# Fitting a minibinder to a DUF2284 protein

The starting design is a helical minibinder of 64 residues, modelled against a DUF2284 domain-containing protein from Eubacteriales. All structures here are computed, and every verdict on binding comes from rating those models, with nothing measured.

Target: MKNKIDRIITELYALGANKVSVIDAMDVVTNVSFRDMCKSNACGMYGKCWTCPPDCGDINQLIKSLGKYSKVLVFQTVGKLEDSYDFEGMTEHKKQFLQLVLKVKKMFISDNTEALVLGAGGCGICERCSKRDNELCRFPDLAIYSLEAYGIDVYALSKSADMKYINGQNTVTYFSAVFFN

Starting design: KKKKRKKKFKKKMKEVLKKITVLSDEDIKKLQEIVDSDNEEATIAIMPAIFFGGPSSLLYLLKQ

Here is the predicted structure of the unmutated complex.
């Protein structure tokens, strides 16, 4: 296990991760009230992605499921923006970030290591999620849930992993967590 | 180009904050004031979190 994780960490840095750390799962902070805030549909994905609310499931059950893991690999990416309002840049970096998360998930699958791999926002695998057409997920074994769908407090996570939540002017930072044993 | 992006951001945040019914009127007002203040750190934190589905930044900003 340790040699597998060290290899994944090395690969994460080679693929452009800014910081990578392994923490105890007991140090992850969750908040059930985050589900109520997702209902605001600020991002536009509520009910439109299999891995987003409501279809991702009950927040209490998702949080409870974290308890079967002992360790968390946390990593962040940092993208440079043209200015603090560069939403297009933020969107492009999110796509790149989610592709990295998918690569990490495939590494755990290839190593036959059970893991829960979490990203940010919607799943990101399909350009248009099949939930929008009320059809089954096309890639159920690869689908990526978000930290927030599991009620994970990402700011608290950054502190537990000894990482900066904000990494400079005109940057955007995205976090992933991989729960494993 | 920055001025145009800022105007779009403030317009969109006004619409989003109207939809957040689980926060108190006081907290909504605090967030609106932060949006209007042109604080770069707050903008970098709030835009991706709100638009990509994460309330952590709201709690971070409200604790400041």
């Amino acid at each position: 296990m340790k040699n597998k994780i060290d290899r994944i960490i090395t690969e994460l840095y080679a693929l452009g991760a800014n910081k990578v750390s392994v923490i105890d799962a007991m140090d992850v902070v969750t908040n059930v009230s985050f589900r109520d805030m997702c209902k605001s549909n600020a991002c536009g994905m509520y009910g439109k992605c299999w891995t987003c609310p409501p279809d991702c499931g009950d927040i209490n059950q998702l949080i409870k499921s974290l308890g079967k893991y002992s360790k968390v690999l946390v990593f962040q990416t940092v993208g440079k923006l043209e200015d603090s309002y560069d939403f297009e840049g933020m969107t492009e970096h999110k796509k790149q970030f989610l592709q990295l998360v998918l690569k990490v998930k495939k590494m755990f699958i290839s190593d036959n290591t059970e893991a829960l791999v979490l990203g940010a926002g919607g799943c990101g695998i399909c350009e248009r999620c099949s939930k929008r057409d009320n059809e089954l997920c096309r890639f159920p074994d690869l689908a990526i849930y978000s930290l927030e769908a599991y009620g994970i407090d990402v700011y608290a996570l950054s502190k537990s992993a000894d990482m900066k939540y904000i990494n400079g002017q005109n940057t955007v930072t995205y976090f992933s967590a991989v729960f494993f044993n | 180009k920055k001025k145009k992006r800022k105007k779009k951001f403030k317009k969109k945040m006004k619409e989003v904050l109207k939809k957040i019914t689980v926060l108190s009127d006081e907290d909504i007002k605090k967030l609106q004031e932060i949006v209007d203040s042109d604080n770069e750190e707050a903008t970098i934190a709030i835009m991706p979190a709100i638009f990509f589905g994460g309330p952590s930044s709201l709690l971070y900003l409200l604790k400041q």

The binder's helix 1 lies against target Tyr85, with its Arg5 reaching the acidic cluster of Glu82, Asp83, Asp86 and Glu88. Helix 3 crosses the target's Phe87, Met90 and Val172, while helix 4 meets its Phe34, Met37, Val154 and Tyr155.

All substitutions are in the binder. Each variant is built on and compared with the reference, the best design so far.

## Where helices 3 and 4 meet the target

Is E40A/F52Y/Y60S predicted to be deleterious to binding? Yes, severely: no reliable binding pose emerges. In the reference, Glu40 touches target Ser84, Tyr60 rests on target Tyr155, and Phe52 nestles among the target's Phe87, Met90, Thr91, Lys94 and Tyr174. Shortening two side chains and adding a hydroxyl in a largely nonpolar site could each hurt.

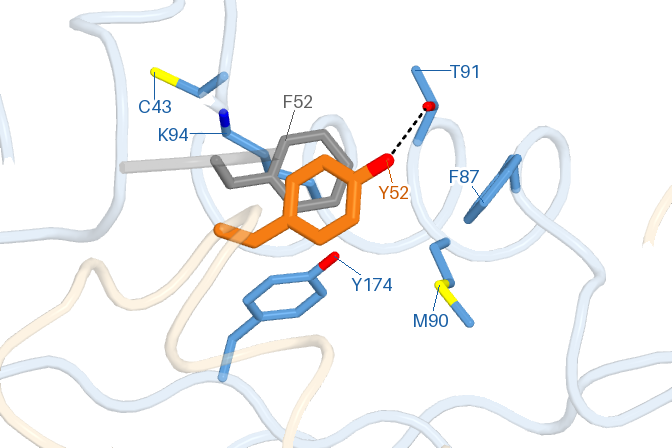
F52Y beside target Phe87, Met90, Lys94 and Tyr174, with the old side chain gray, the new one orange and target residues blue. Only one of the repeated predictions is pictured each time, with dashes for its possible hydrogen bonds; a bond that most other predictions lack is treated as absent in the text.

Does predicted binding get worse or better with G54E/S57A/Y60F? Better, most likely. Glu54 reaches target Ala120 and Tyr174 from a loop where glycine offered little, and the backbone of Ala57 hydrogen-bonds to target Tyr165. Phe60 keeps target Tyr155 and adds Tyr165 and Ile166, a patch that plausibly suits a nonpolar ring. The credit cannot be divided, and all three enter the reference.

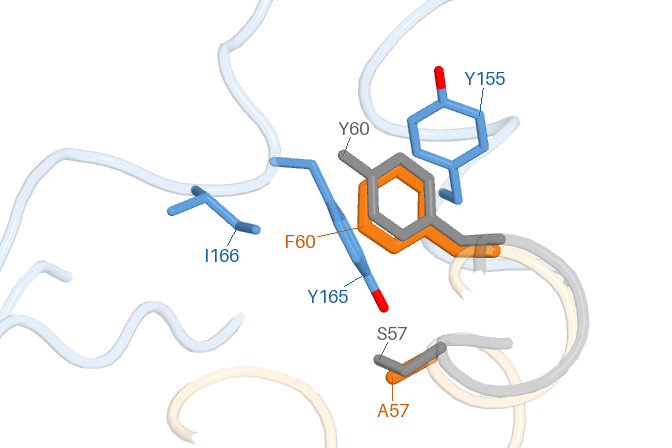
Y60F and S57A beside target Tyr155, Tyr165 and Ile166.

What is the expected effect of I50K? It is expected to diminish binding. Ile50, in helix 3, shares a backbone hydrogen bond with target Cys43. Lysine loses that bond, and binder Ile44, Pro48 and Phe52 leave target Met90, suggesting that the helix sits differently.

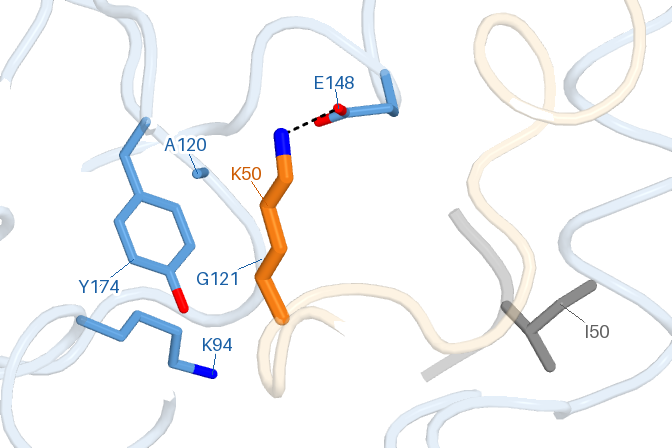
I50K near target Gly121 and Glu148, with the old binder superimposed on the new pose.

Would R5K/P55E/S56L give a stronger or weaker binder? Much weaker by prediction, with no dependable pose. Arg5 had paired with the target's acidic cluster, and Pro55 had fitted against its Phe34, Met37 and Glu148. Ser56 had hydrogen-bonded to target Glu148 and the Val154 backbone. Leucine's side chain cannot do that, and Glu55 may repel Glu148, but neither cause is isolated.

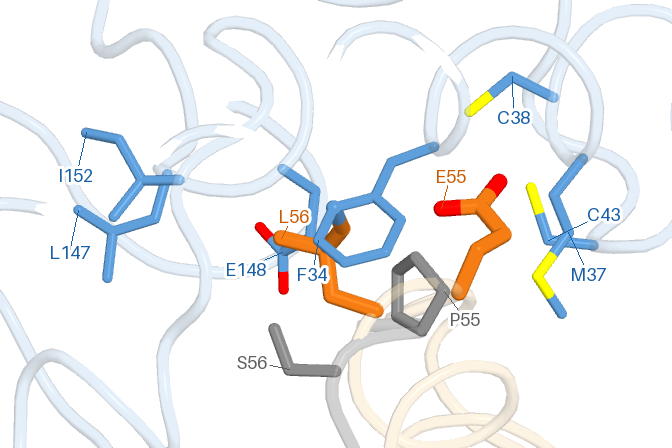
S56L and P55E near target Phe34, Met37 and Glu148.

## The target's Val172 strand and Met37 helix

After P48Q, how well is the binder predicted to bind? Probably better than before. Pro48 lay against target Met90, whereas glutamine contacts target Val172 and hydrogen-bonds to the Thr173 backbone. Its amide seems to suit the strand's available polar groups, and removing proline may also steady helix 3. Gln48 is carried forward.

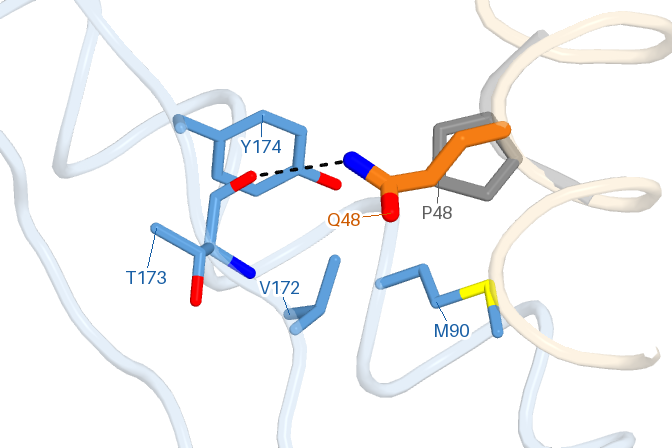
P48Q among target Met90, Val172, Thr173 and Tyr174.

Would K6L/Q48L/S56I improve the binder? Probably not; predicted binding is far worse, and the model finds no convincing pose. Lys6 had lain along target Tyr85. The nonpolar replacements for Gln48 and Ser56 cannot make side-chain hydrogen bonds to the target, a plausible cause of the decline.

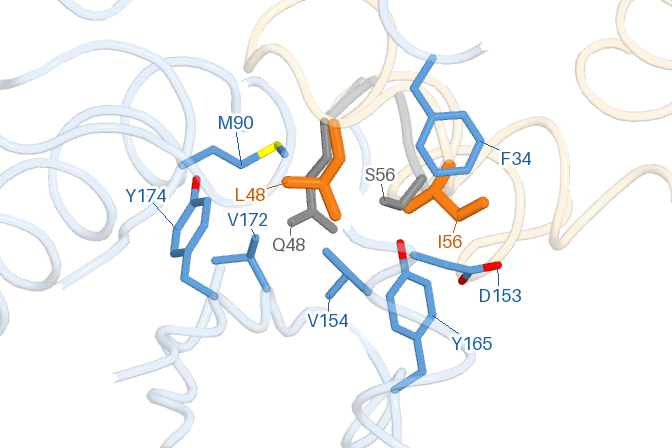
S56I and Q48L near target Phe34, Val154 and Val172.

Is V22A/I44V deleterious to predicted binding? No, it is advantageous. Ala22, in a loop, still touches target Asp36 and Met37. Val44, in helix 3, keeps target Leu81, Ser84, Met90 and Val172 while giving up Asn170. Smaller side chains may let the binder settle more comfortably, though the contacts show little gain. Both join the reference.

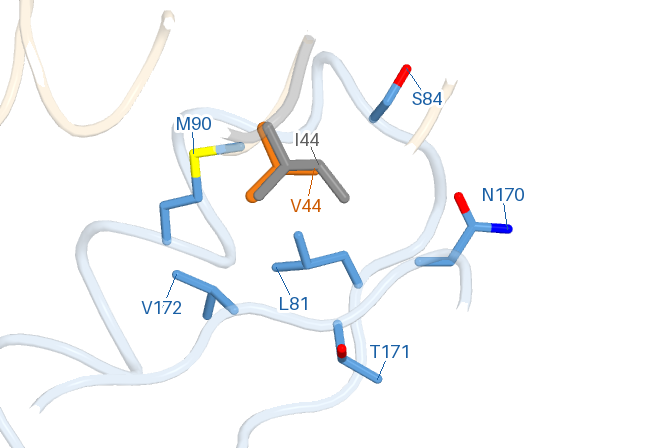
I44V among target Leu81, Ser84, Met90 and Val172.

With L23M/V44S/S56D, does modelled binding get worse or better? Much worse, most likely, and the pose moves. Leu23 only grazed target Met37, and methionine finds no lasting partner. Ser44 loses valine's nonpolar packing. Asp56 gives up serine's hydrogen bonds and lies near target Asp153, where like charges probably repel.

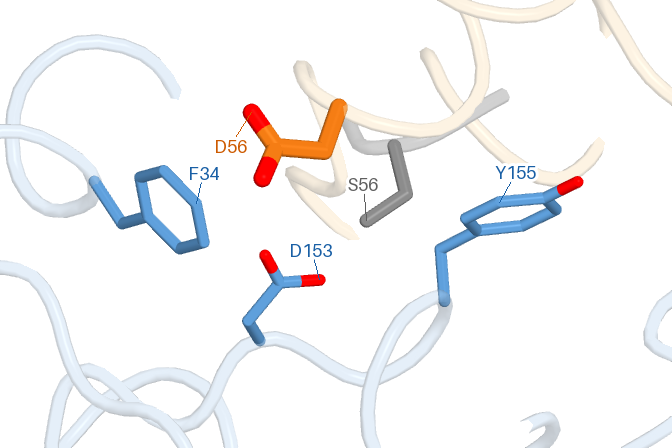
S56D near target Phe34, Asp153 and Tyr155, with the old binder overlaid on the new pose.

What effect should A22I have? Binding is expected to weaken. Isoleucine touches target Asp36 and Met37 just as alanine does, but binder Ser56 loses its hydrogen bonds to target Glu148. The extra bulk may nudge helix 4 out of place.

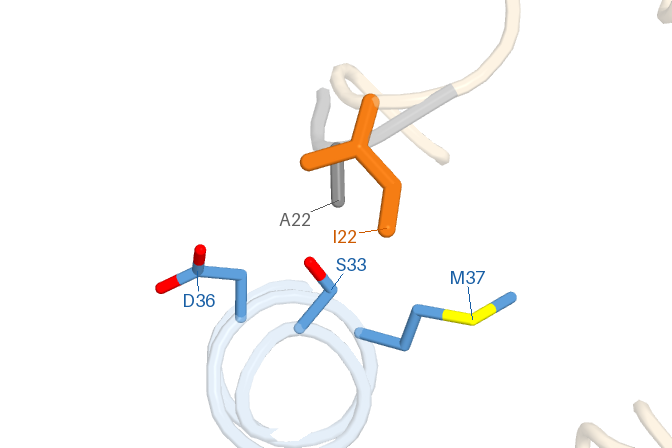
A22I beside target Ser33, Asp36 and Met37.

## Helix 1 against target Tyr85

Does K6M/F9Y make a stronger or weaker binder? Neither; the prediction is comparable to before. Met6 lies on target Tyr85 as lysine did, and Tyr9 keeps phenylalanine's contacts with target Tyr85 and Phe87. A long side chain and an aromatic ring appear to do the same jobs as before, and the reference stands.

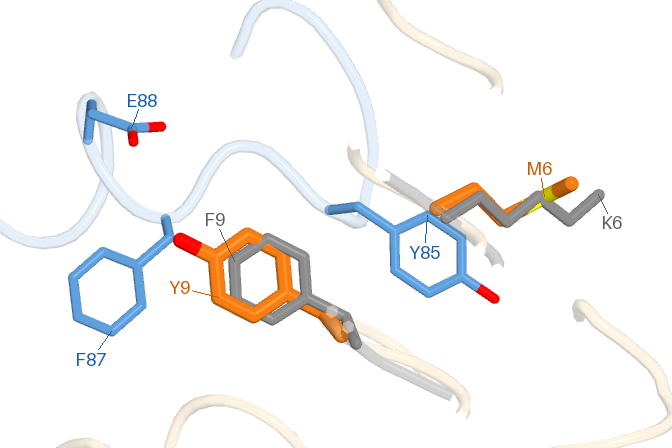
F9Y and K6M beside target Tyr85, Phe87 and Glu88.

How well should the binder bind after F9Y alone? Probably about as well as before. The ring again meets target Tyr85 and Phe87, and the added hydroxyl finds no hydrogen-bonding partner on the target. The reference keeps Phe9.

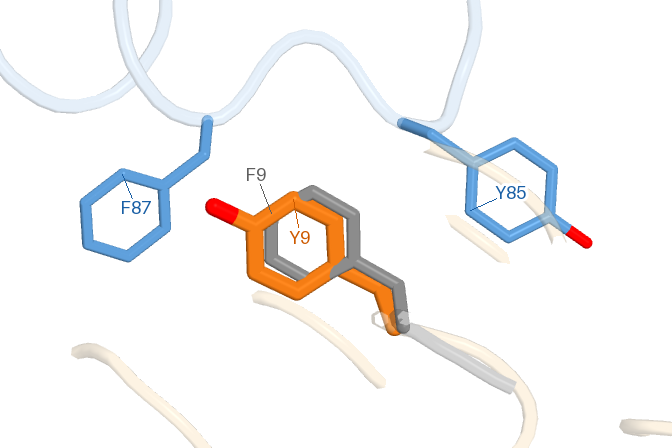
F9Y beside target Tyr85 and Phe87.

## Helix 3 and its neighbours

Would F51R/F52V/F60M make the binder better? Probably not; it looks far worse in the prediction. Arg51 keeps the contact with target Phe87 and hydrogen-bonds to Thr91, but brings positive charge near target Lys94. Val52 trades the target's Phe87, Met90 and Thr91 for Ala120 and Tyr174. Met60 retains only target Tyr155. Lost aromatic packing and charge repulsion may both contribute.

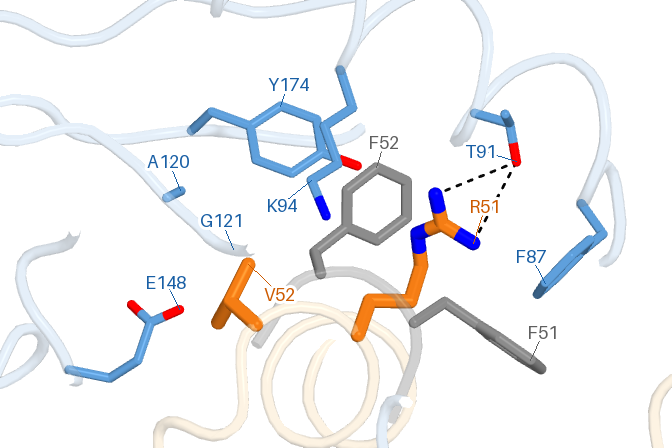
F52V and F51R near target Phe87, Thr91, Lys94 and Tyr174, with the old binder placed on the new pose.

Is K10Q/E41Q/F52M expected to harm binding? Yes, greatly. Gln10 loses lysine's contact with target Tyr85, while Gln41 still touches target Ile166. Met52 keeps phenylalanine's partners, although binder Glu54 loses a salt bridge it had formed with target Lys94. Flexible methionine may fill the site less well than a ring, but the contacts do not fully explain so large a drop.

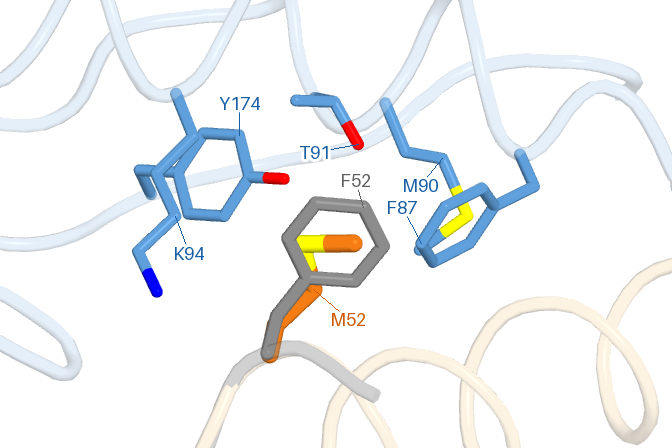
F52M among target Phe87, Met90, Thr91, Lys94 and Tyr174.

Does I50V leave predicted binding worse or better? Worse, most likely. Valine only brushes target Ala42 and Cys43, and the backbone hydrogen bond to Cys43 disappears, as it did with lysine. Isoleucine's particular shape may hold the backbone where that bond can form.

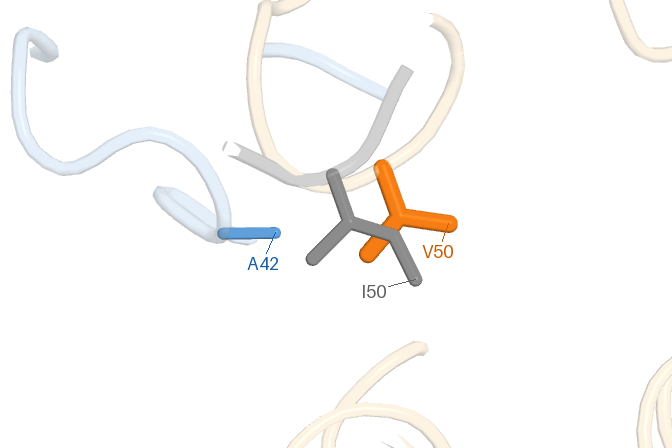
I50V beside target Ala42.

What is F9Y/M13A/T43F expected to do? It should enhance binding. Tyr9 leaves target Tyr85, keeps Phe87 and now hydrogen-bonds to Glu88. Met13 had grazed target Tyr85, and alanine makes no lasting contact. Phe43 lays a ring against that tyrosine, where threonine had touched both it and target Ser84. Since F9Y alone was neutral, the gain probably needs one or both of its companions. All three are kept.

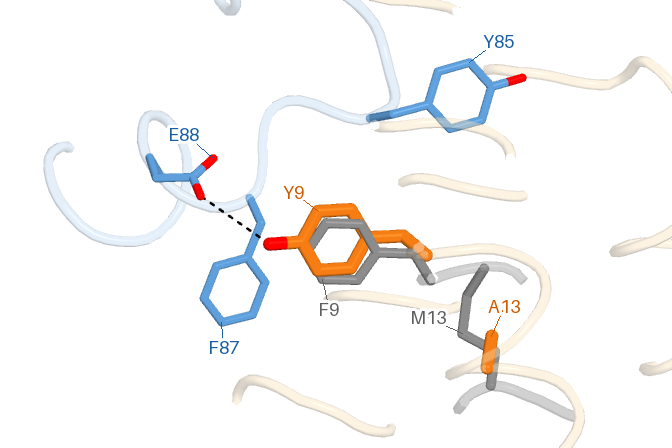
F9Y and M13A near target Tyr85, Phe87 and Glu88.

Would you call E40L/M47F/Q48Y a stronger or weaker binder? Far weaker, according to the model. Leu40 stays beside target Ser84 and Gln169 but cannot make glutamate's hydrogen bonds to them. Phe47 keeps methionine's partners, target Tyr85 and Met90, and Tyr48 still contacts target Val172 and hydrogen-bonds to the Thr173 backbone. Lost polar bonds or crowding by the new rings could be responsible.

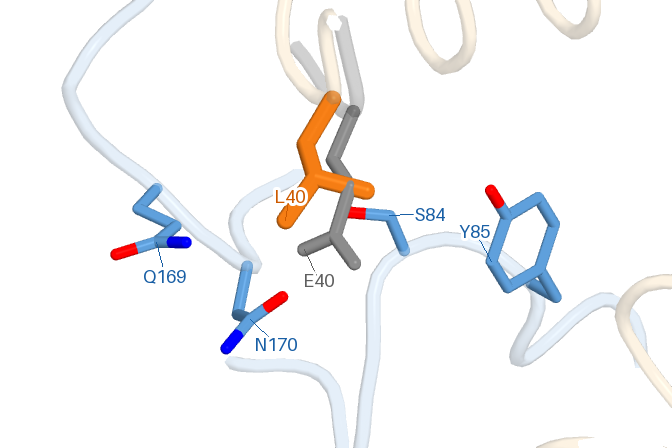
E40L beside target Ser84, Tyr85, Gln169 and Asn170.

## What this target wants

The best design carries F9Y/M13A/V22A/T43F/I44V/P48Q/G54E/S57A/Y60F. It is predicted to bind far better than the start, with a confidently modelled interface.

Final design: KKKKRKKKYKKKAKEVLKKITALSDEDIKKLQEIVDSDNEEAFVAIMQAIFFGEPSALLFLLKQ

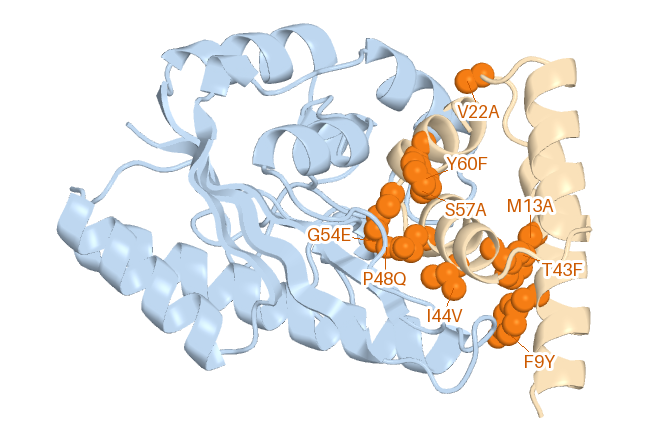
The final complex, with the target pale blue, the binder pale orange and side chains that differ from the start as orange spheres.

The predictions favor nonpolar packing held in place by well-positioned polar groups. Single substitutions give the clearest guidance on the binder: glutamine at 48 to reach the target's Thr173 backbone, isoleucine at 50 to preserve the bond to its Cys43, and alanine over isoleucine at 22. Either phenylalanine or tyrosine serves at 9.

Grouped substitutions give more tentative guidance. They favor binder Phe51 and Phe52 against target Phe87, Phe43 against target Tyr85, Val44 beside target Met90, and Phe60 against target Tyr155, Tyr165 and Ile166. On the polar side, the best model uses binder Arg5 for the acidic cluster, Glu40 for target Ser84 and Gln169, Glu54 for target Lys94, and a small Ser56 for target Glu148 and Val154.

Every variant that replaces binder Glu40, Phe52 or Ser56 fares far worse, though always with other substitutions present. The predictions also argue against bulk at 22, a polar side chain at 44, and charges placed beside like charges on the target, such as Lys94 or Asp153.